Target, transcription elongation factor GreA (Terrabacteria group): MADKVYPMTEEGKAQLEAELENLKTVKRPEVIDRIKVARGFGDLSENSEYESAKDEQSTVESRIVAVETMLRYAQIIDANDAASDEVTLGRKVTFVEDGDDEEETYQIVGAAEADAFAGKISNESPIAQALVGKKVGDKVDIVTPGGQMTVKIVKVEG

Starting nanobody, numbered sequentially along the chain: QVQLVESGGGMVQPGGSLRLSCAASGFTFSEYSMSWVRRAPGKGPEWVSTIPSGGGTISYADSVKGRFTISRDNAKNTLYLQMNSLKPEDTALYYCARDVEHGRILLFEHWGQGTQVTVSS

This is the structural model for those sequences.
Amino acid sequence: MADKVYPMTEEGKAQLEAELENLKTVKRPEVIDRIKVARGFGDLSENSEYESAKDEQSTVESRIVAVETMLRYAQIIDANDAASDEVTLGRKVTFVEDGDDEEETYQIVGAAEADAFAGKISNESPIAQALVGKKVGDKVDIVTPGGQMTVKIVKVEG
Amino acid sequence: QVQLVESGGGMVQPGGSLRLSCAASGFTFSEYSMSWVRRAPGKGPEWVSTIPSGGGTISYADSVKGRFTISRDNAKNTLYLQMNSLKPEDTALYYCARDVEHGRILLFEHWGQGTQVTVSS
């Protein structure tokens, strides 16, 4: 409650700030206008557009509150406090599976910044917890769907 | 915001049964592969079972095959794990996980707080 903090990078904070601006200046007005237009048709008893617009409004307003809270209690993490080859919050880690030459790269971020499709994995995720604290050259066992795999850390940057 | 809330854990004697539930919200549950993962005291996480989003193959760790059954109810956004013939080595904190593919690997992107299962005489 009062002690809740949201760890994030400077870049992650800037991204949340940009999202909040878009939500307030673009998304919120759009959904308000959708609601006004839907009500203008006069028959609300089976008005699926009105209900859809109200649902989107709820989603937009909830996200605004969530982002404002994360920004209010943001704690900026400086990755430079760790050894240069150590996996820490804020850094990108590159690894290769044993017996394979193809590299995979992920950035370790706080939960507020997580976006797996963009390669940003939460420091609370199983894969991040296996990697944090390790260094270039370390072999690490990672739990994945379907089992376990061993990877070697080949680069850390950031 | 993705949320996964596990429940149904408890204390049970060897040979007993429990059914775990995981309530999911904040995403389109039916579109995601889901897994159970467990963490025994003093050990790292161990994959237990995965159920695909579609009609694909359900899979289990060898240690639980034949005793555990994973299932899902997409209408209720709920994942289940039926655990039968429980053994002391099944004692662990059990987590529900959403699987995500990025690059060429499938990984656990999010998991809940877990629900404790304790099997002892």

All structures and outcomes here come from a structure prediction model, and none has been tested experimentally.

The first candidate carries L107F and F108E in CDR3. In the parent, L107 touches target Y106 and I127, while F108 lies against target P126, V143, T144 and P145. The predicted affinity roughly equals that of the parent, which is kept. F107 meets target Y106, A116 and I121, but E108 retains only P126. The binder shifts, its framework losing target V143, P145 and G146 and gaining S125, P126 and Q129, so gains may offset losses.

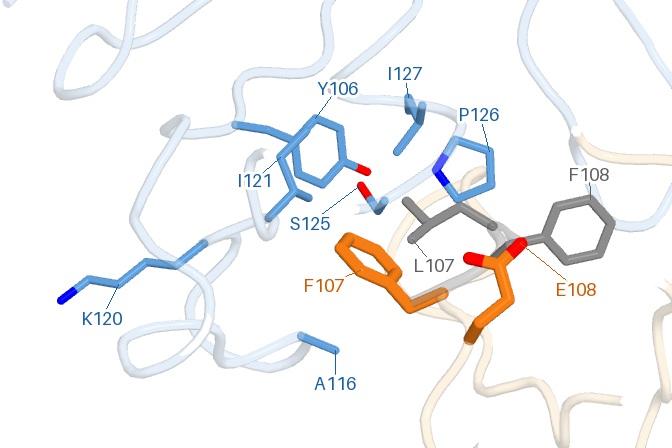
L107F and F108E near target Y106, A116, I121, P126 and I127, with old side chains gray, new ones orange and target residues blue. These views use one predicted model apiece and draw its polar contacts as dashes; the text follows the consensus of the predictions, so the two can differ.

Next come T50V in CDR2 and R104K in CDR3. T50 grazes target P145 and G146, and R104 forms salt bridges with target D100 and E102. With these mutations, the binder is expected to bind less tightly. No reliable pose emerges. Lysine may span two carboxylates less well than arginine, though losing the threonine hydroxyl could also matter.

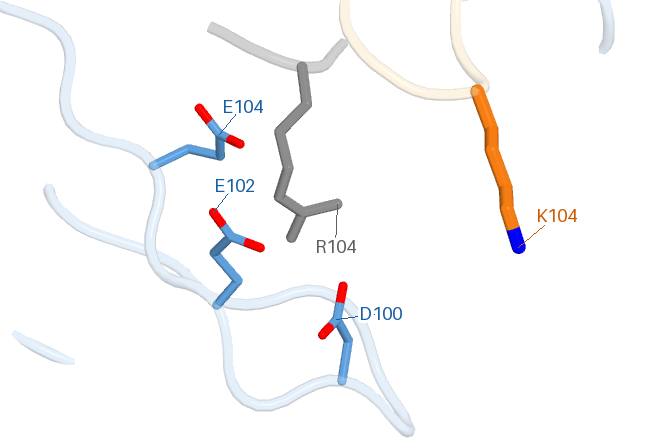
R104K laid onto the parent's pose, beside target D100, E102 and E104.

L106S replaces a CDR3 leucine that rests on target P145. If it were made, binding would probably be compromised. The model cannot place this binder with confidence, and the loss of nonpolar surface against the proline is only a possible cause.

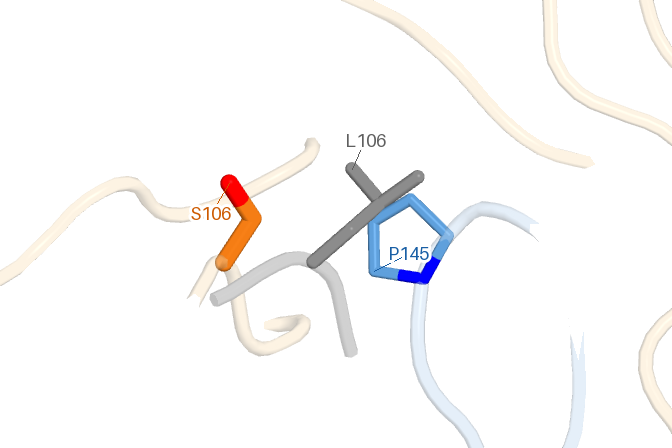
L106S beside target P145.

L106F and F108L exchange the side chains of two residues touching target P145, with F108 also covering P126, V143 and T144. The predicted affinity trails that of the parent. The pose is uncertain, leaving it unclear which half of the exchange costs more.

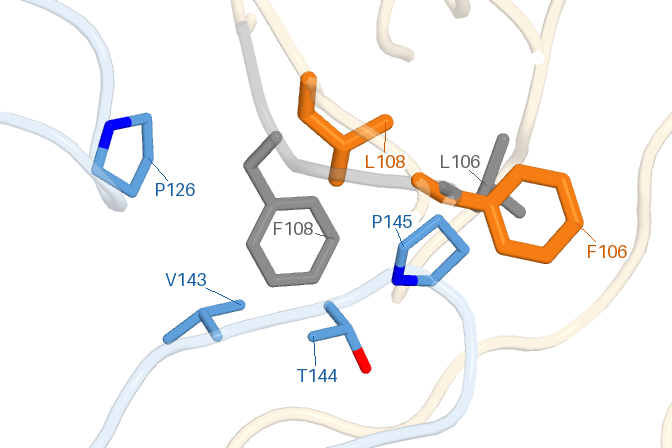
L106F and F108L with target P126, V143, T144 and P145.

H102L is now paired with L106S. Binder H102, in CDR3, has a backbone hydrogen bond to target Y106 and touches Y106, F117 and G119, while L106 sits on target P145. With this pair, the binder is expected to bind more tightly, and it becomes the parent. L102 lies against target Y106 and A116, S106 still meets P145, and binder L107 loses target Y106. Since L106S alone is unfavorable, the gain points to H102L, whose nonpolar side chain may better suit the tyrosine ring and alanine methyl.

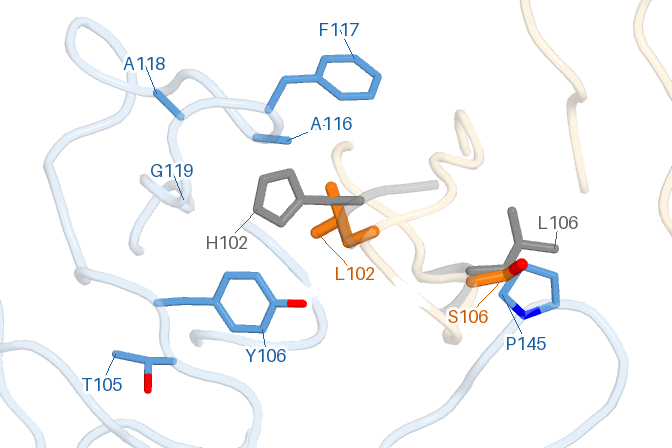
H102L and L106S with target Y106, A116, F117, G119 and P145.

F108L and E109D alter neighbors in CDR3. F108 covers target P126 and V143 to P145, and E109 touches target A116. If both were made, binding would probably be severely compromised. There is no dependable pose to show whether one shortened side chain or both are responsible.

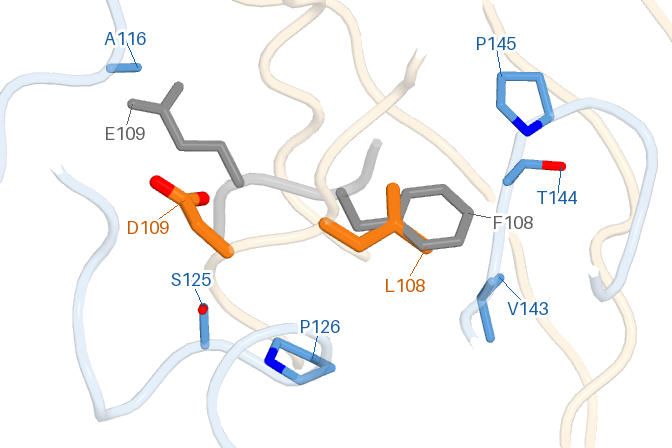
F108L and E109D with target A116, P126, V143 and P145.

Another candidate combines E101K with E109D. Binder E101 has no lasting target contact, and E109 touches target A116. The predicted affinity exceeds that of the parent, and both mutations are carried forward. K101 brushes target F117, D109 keeps A116, and binder L102 gains F117. Replacing a negative charge with a positive one may suit this acidic target, but no new salt bridge appears and neither mutation is tested alone.

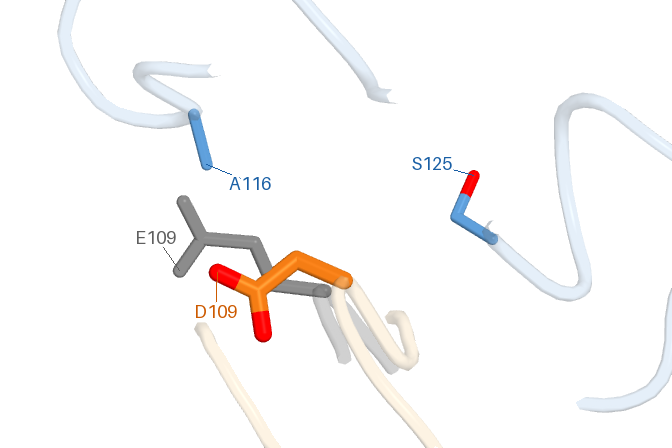
E109D beside target A116 and S125.

F108Y adds a hydroxyl to the ring lying on target P126 and V143 to P145. With it, the binder is expected to bind far less tightly. The model finds no convincing pose. Perhaps this largely nonpolar patch offers the hydroxyl neither room nor a hydrogen bond partner.

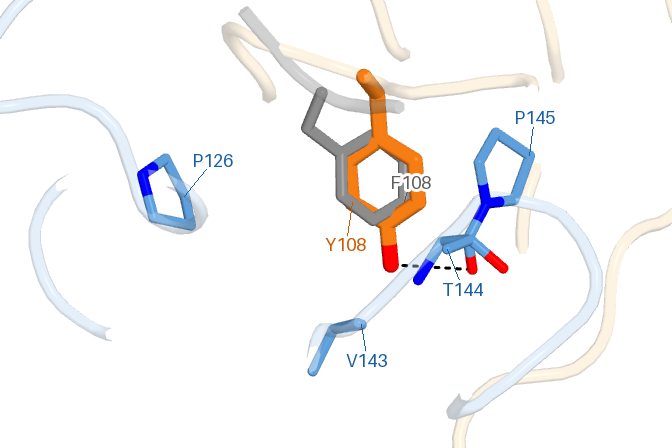
F108Y with target P126, V143, T144 and P145.

L102G and F108V shrink two side chains, the first touching target Y106, A116 and F117, the second target P126 and V143 to P145. If they were made, binding would probably suffer greatly. The binder's placement is unresolved. Both mutations remove hydrophobic surface, and glycine may also loosen CDR3.

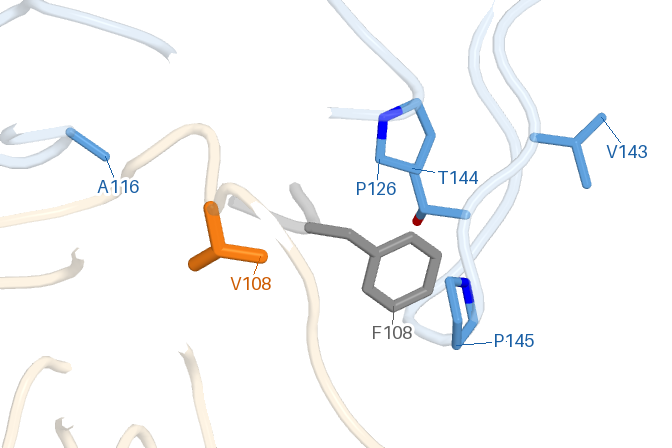
F108V with target A116, P126, V143, T144 and P145.

S106G and F108L change the serine on target P145 and the phenylalanine spanning target P126 and V143 to P145. The predicted affinity falls far below the parent's. L108 keeps the same partners, but G106 only skims P145, and binder framework residue W47 loses that proline. A more flexible loop and a looser hold on P145 could be responsible, although the two mutations are not separated.

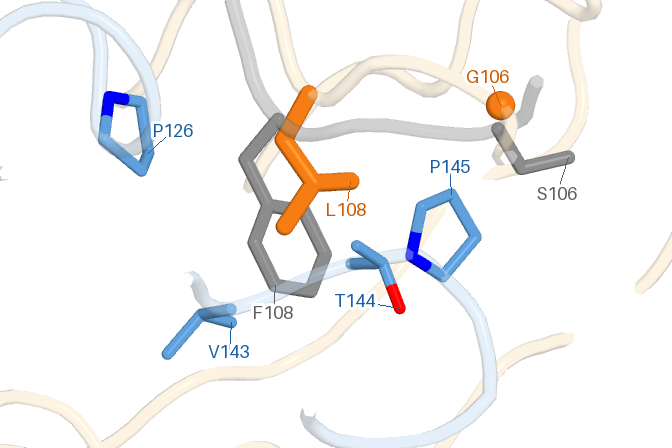
S106G and F108L with target P126, V143, T144 and P145.

L102I comes with F108Y. L102 contacts target Y106, A116 and F117, and F108 sits on the patch around target P126 and V143. With these mutations, much weaker binding is expected. No trustworthy pose results. F108Y alone already gives a large predicted loss, so little can be learned about isoleucine.

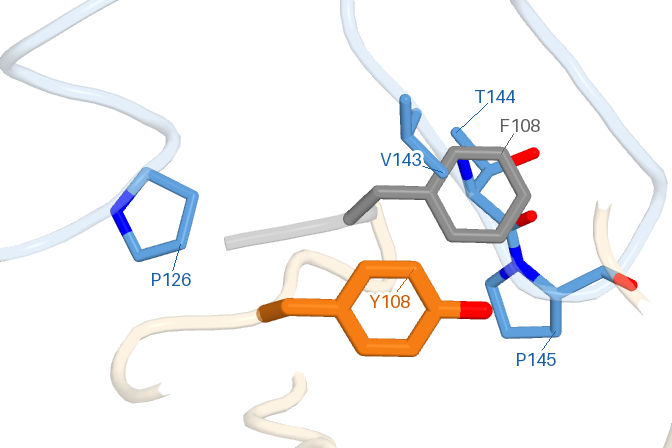
F108Y beside target P126 and V143 to P145.

T50R and S106G both face one target loop, where T50 lightly touches target P145 and G146 and S106 rests on P145. If they were made, binding would probably be badly impaired. The model does not settle on a pose. Arginine may be too bulky beside this uncharged loop, but the glycine, shared with an earlier unfavorable candidate, is also suspect.

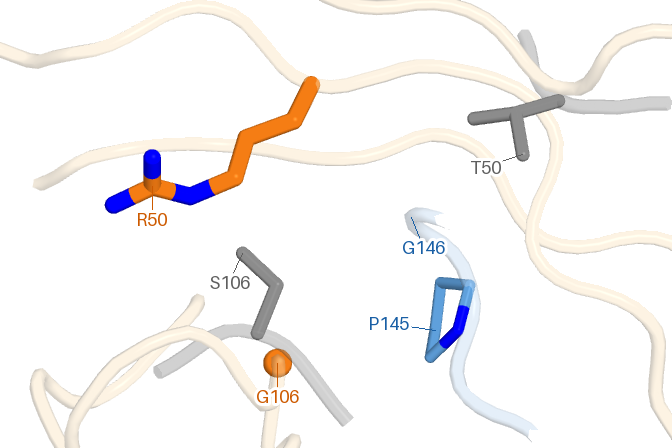
T50R and S106G with target P145 and G146.

F108A cuts the side chain covering target P126 and V143 to P145 down to a methyl. The predicted affinity trails the parent's by a wide margin. New contacts cannot be assigned reliably, but this single mutation suggests that the patch needs substantial hydrophobic bulk from the binder.

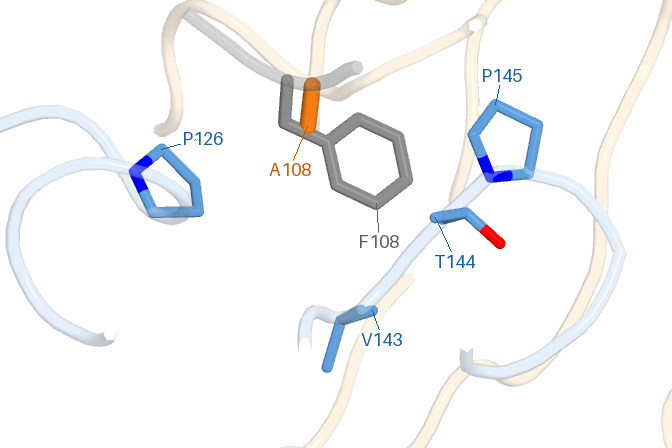
F108A with target P126, V143, T144 and P145.

D99V changes the aspartate at the start of CDR3, which touches target P145. With it, the binder is expected to bind more tightly, and the candidate becomes the parent. V99 touches the same proline, with no contacts changing elsewhere. Valine probably suits the nonpolar ring better and avoids the cost of stripping water from a carboxylate.

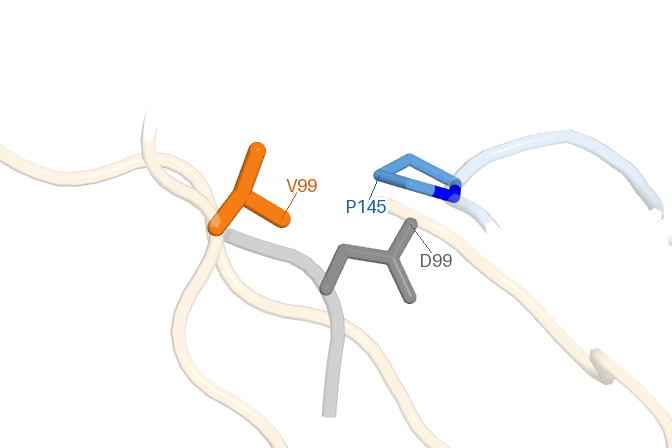
D99V beside target P145.

V100L and D109S follow, both in CDR3. V100 makes glancing contact with target A116 and F117, and D109 lies against A116. If both were made, binding would probably be greatly weakened. L100 now sits firmly on A116 and F117, but S109 leaves A116 and only grazes target S125 and P126. Binder I105 also loses target E104. Either the added bulk or the missing aspartate may unsettle the loop.

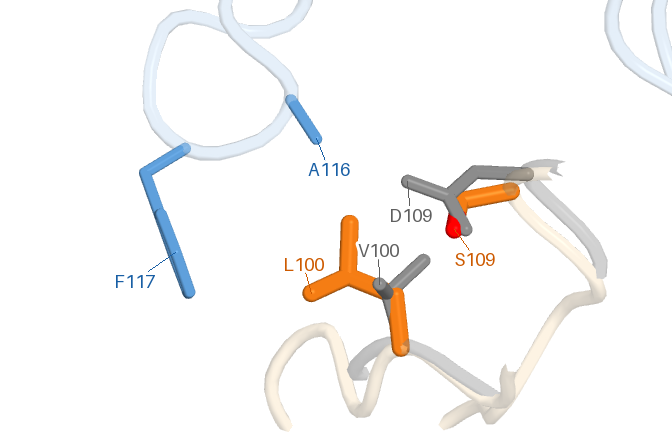
V100L and D109S near target A116 and F117, with the parent laid onto the new pose.

Y32F in CDR1 is combined with D109N. Y32 just reaches target F117, and D109 touches target A116. The predicted affinity is far lower than the parent's. F32 has no persistent contact, and N109, like the serine, trades A116 for faint contact with target S125 and P126. This repetition suggests that the acid at binder position 109 matters, though each candidate has a second mutation.

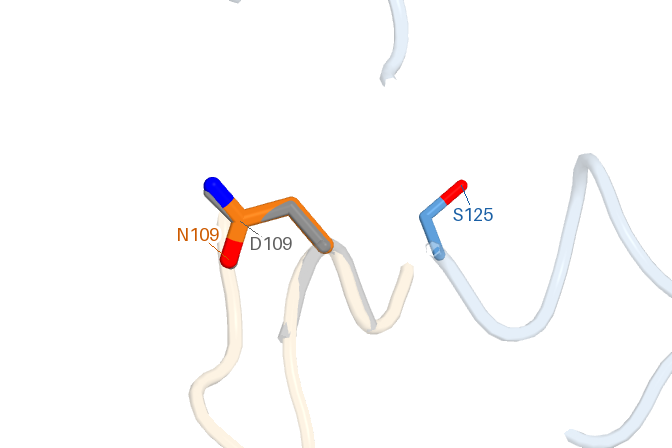
D109N near target S125, with the parent laid onto the new pose.

I105F, S106F and F108L arrive together in CDR3. I105 touches target F95 and E104, S106 touches target P145, and F108 covers target P126 and V143 to P145. With all three, the binder is expected to bind more tightly, and they are kept. F105 extends to target E97 and M149 while retaining F95 and E104, F106 brushes T144 and P145, and L108 keeps its predecessor's partners. Binder W47 and T50 gain hydrogen bonds to the backbone of target P145, and T50 settles against that residue. F106 with L108 is unfavorable in the starting design, which hints that the broader reach of F105 helps, but the parent has also changed since then.

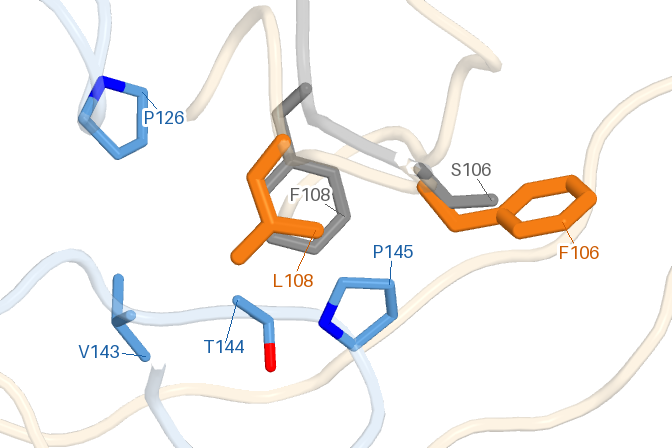
S106F and F108L with target P126, V143, T144 and P145.

This candidate is the best overall, carrying D99V, E101K, H102L, I105F, L106F, F108L and E109D relative to the start. Its predicted binding is far better than the starting nanobody's, and its interface is modelled with moderate confidence.

Final sequence: QVQLVESGGGMVQPGGSLRLSCAASGFTFSEYSMSWVRRAPGKGPEWVSTIPSGGGTISYADSVKGRFTISRDNAKNTLYLQMNSLKPEDTALYYCARVVKLGRFFLLDHWGQGTQVTVSS

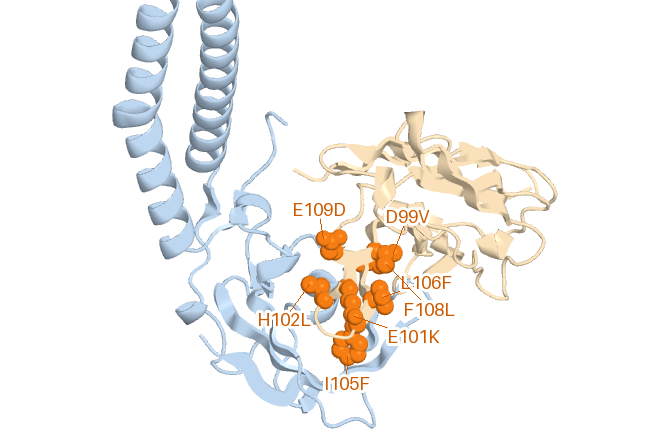
The final complex, with the target pale blue, the binder pale orange and side chains that differ from the start as orange spheres.

The predictions favor a largely hydrophobic CDR3 against target P126, I127 and the stretch from V143 to P145. Binder position 108 needs a sizeable nonpolar side chain. Phenylalanine serves in most parents, while leucine is part of a gain only alongside F105 and F106. Valine is preferred to aspartate at binder position 99, against target P145. Binder V37, P45, W47, T50, L107 and W111 complete this surface, with W47 and T50 hydrogen bonding to the target backbone at P145, and W111 at E124.

Elsewhere, the predictions favor leucine at binder position 102, against target Y106 and A116. The best design also places an aromatic ring at 105 near target F95 and M149, and keeps R104 paired with target D100 and E102. An acid at binder position 109 appears preferable, although it is not among the final design's main contacts.

The clearest things to avoid are alanine and tyrosine at binder position 108. Glycine at 102 or 106, valine at 108, serine or asparagine at 109, and valine or arginine at 50 also accompany predicted losses, but are tested only in combination. Context matters here, since the same F106 and L108 appear in both an unfavorable candidate and the best one.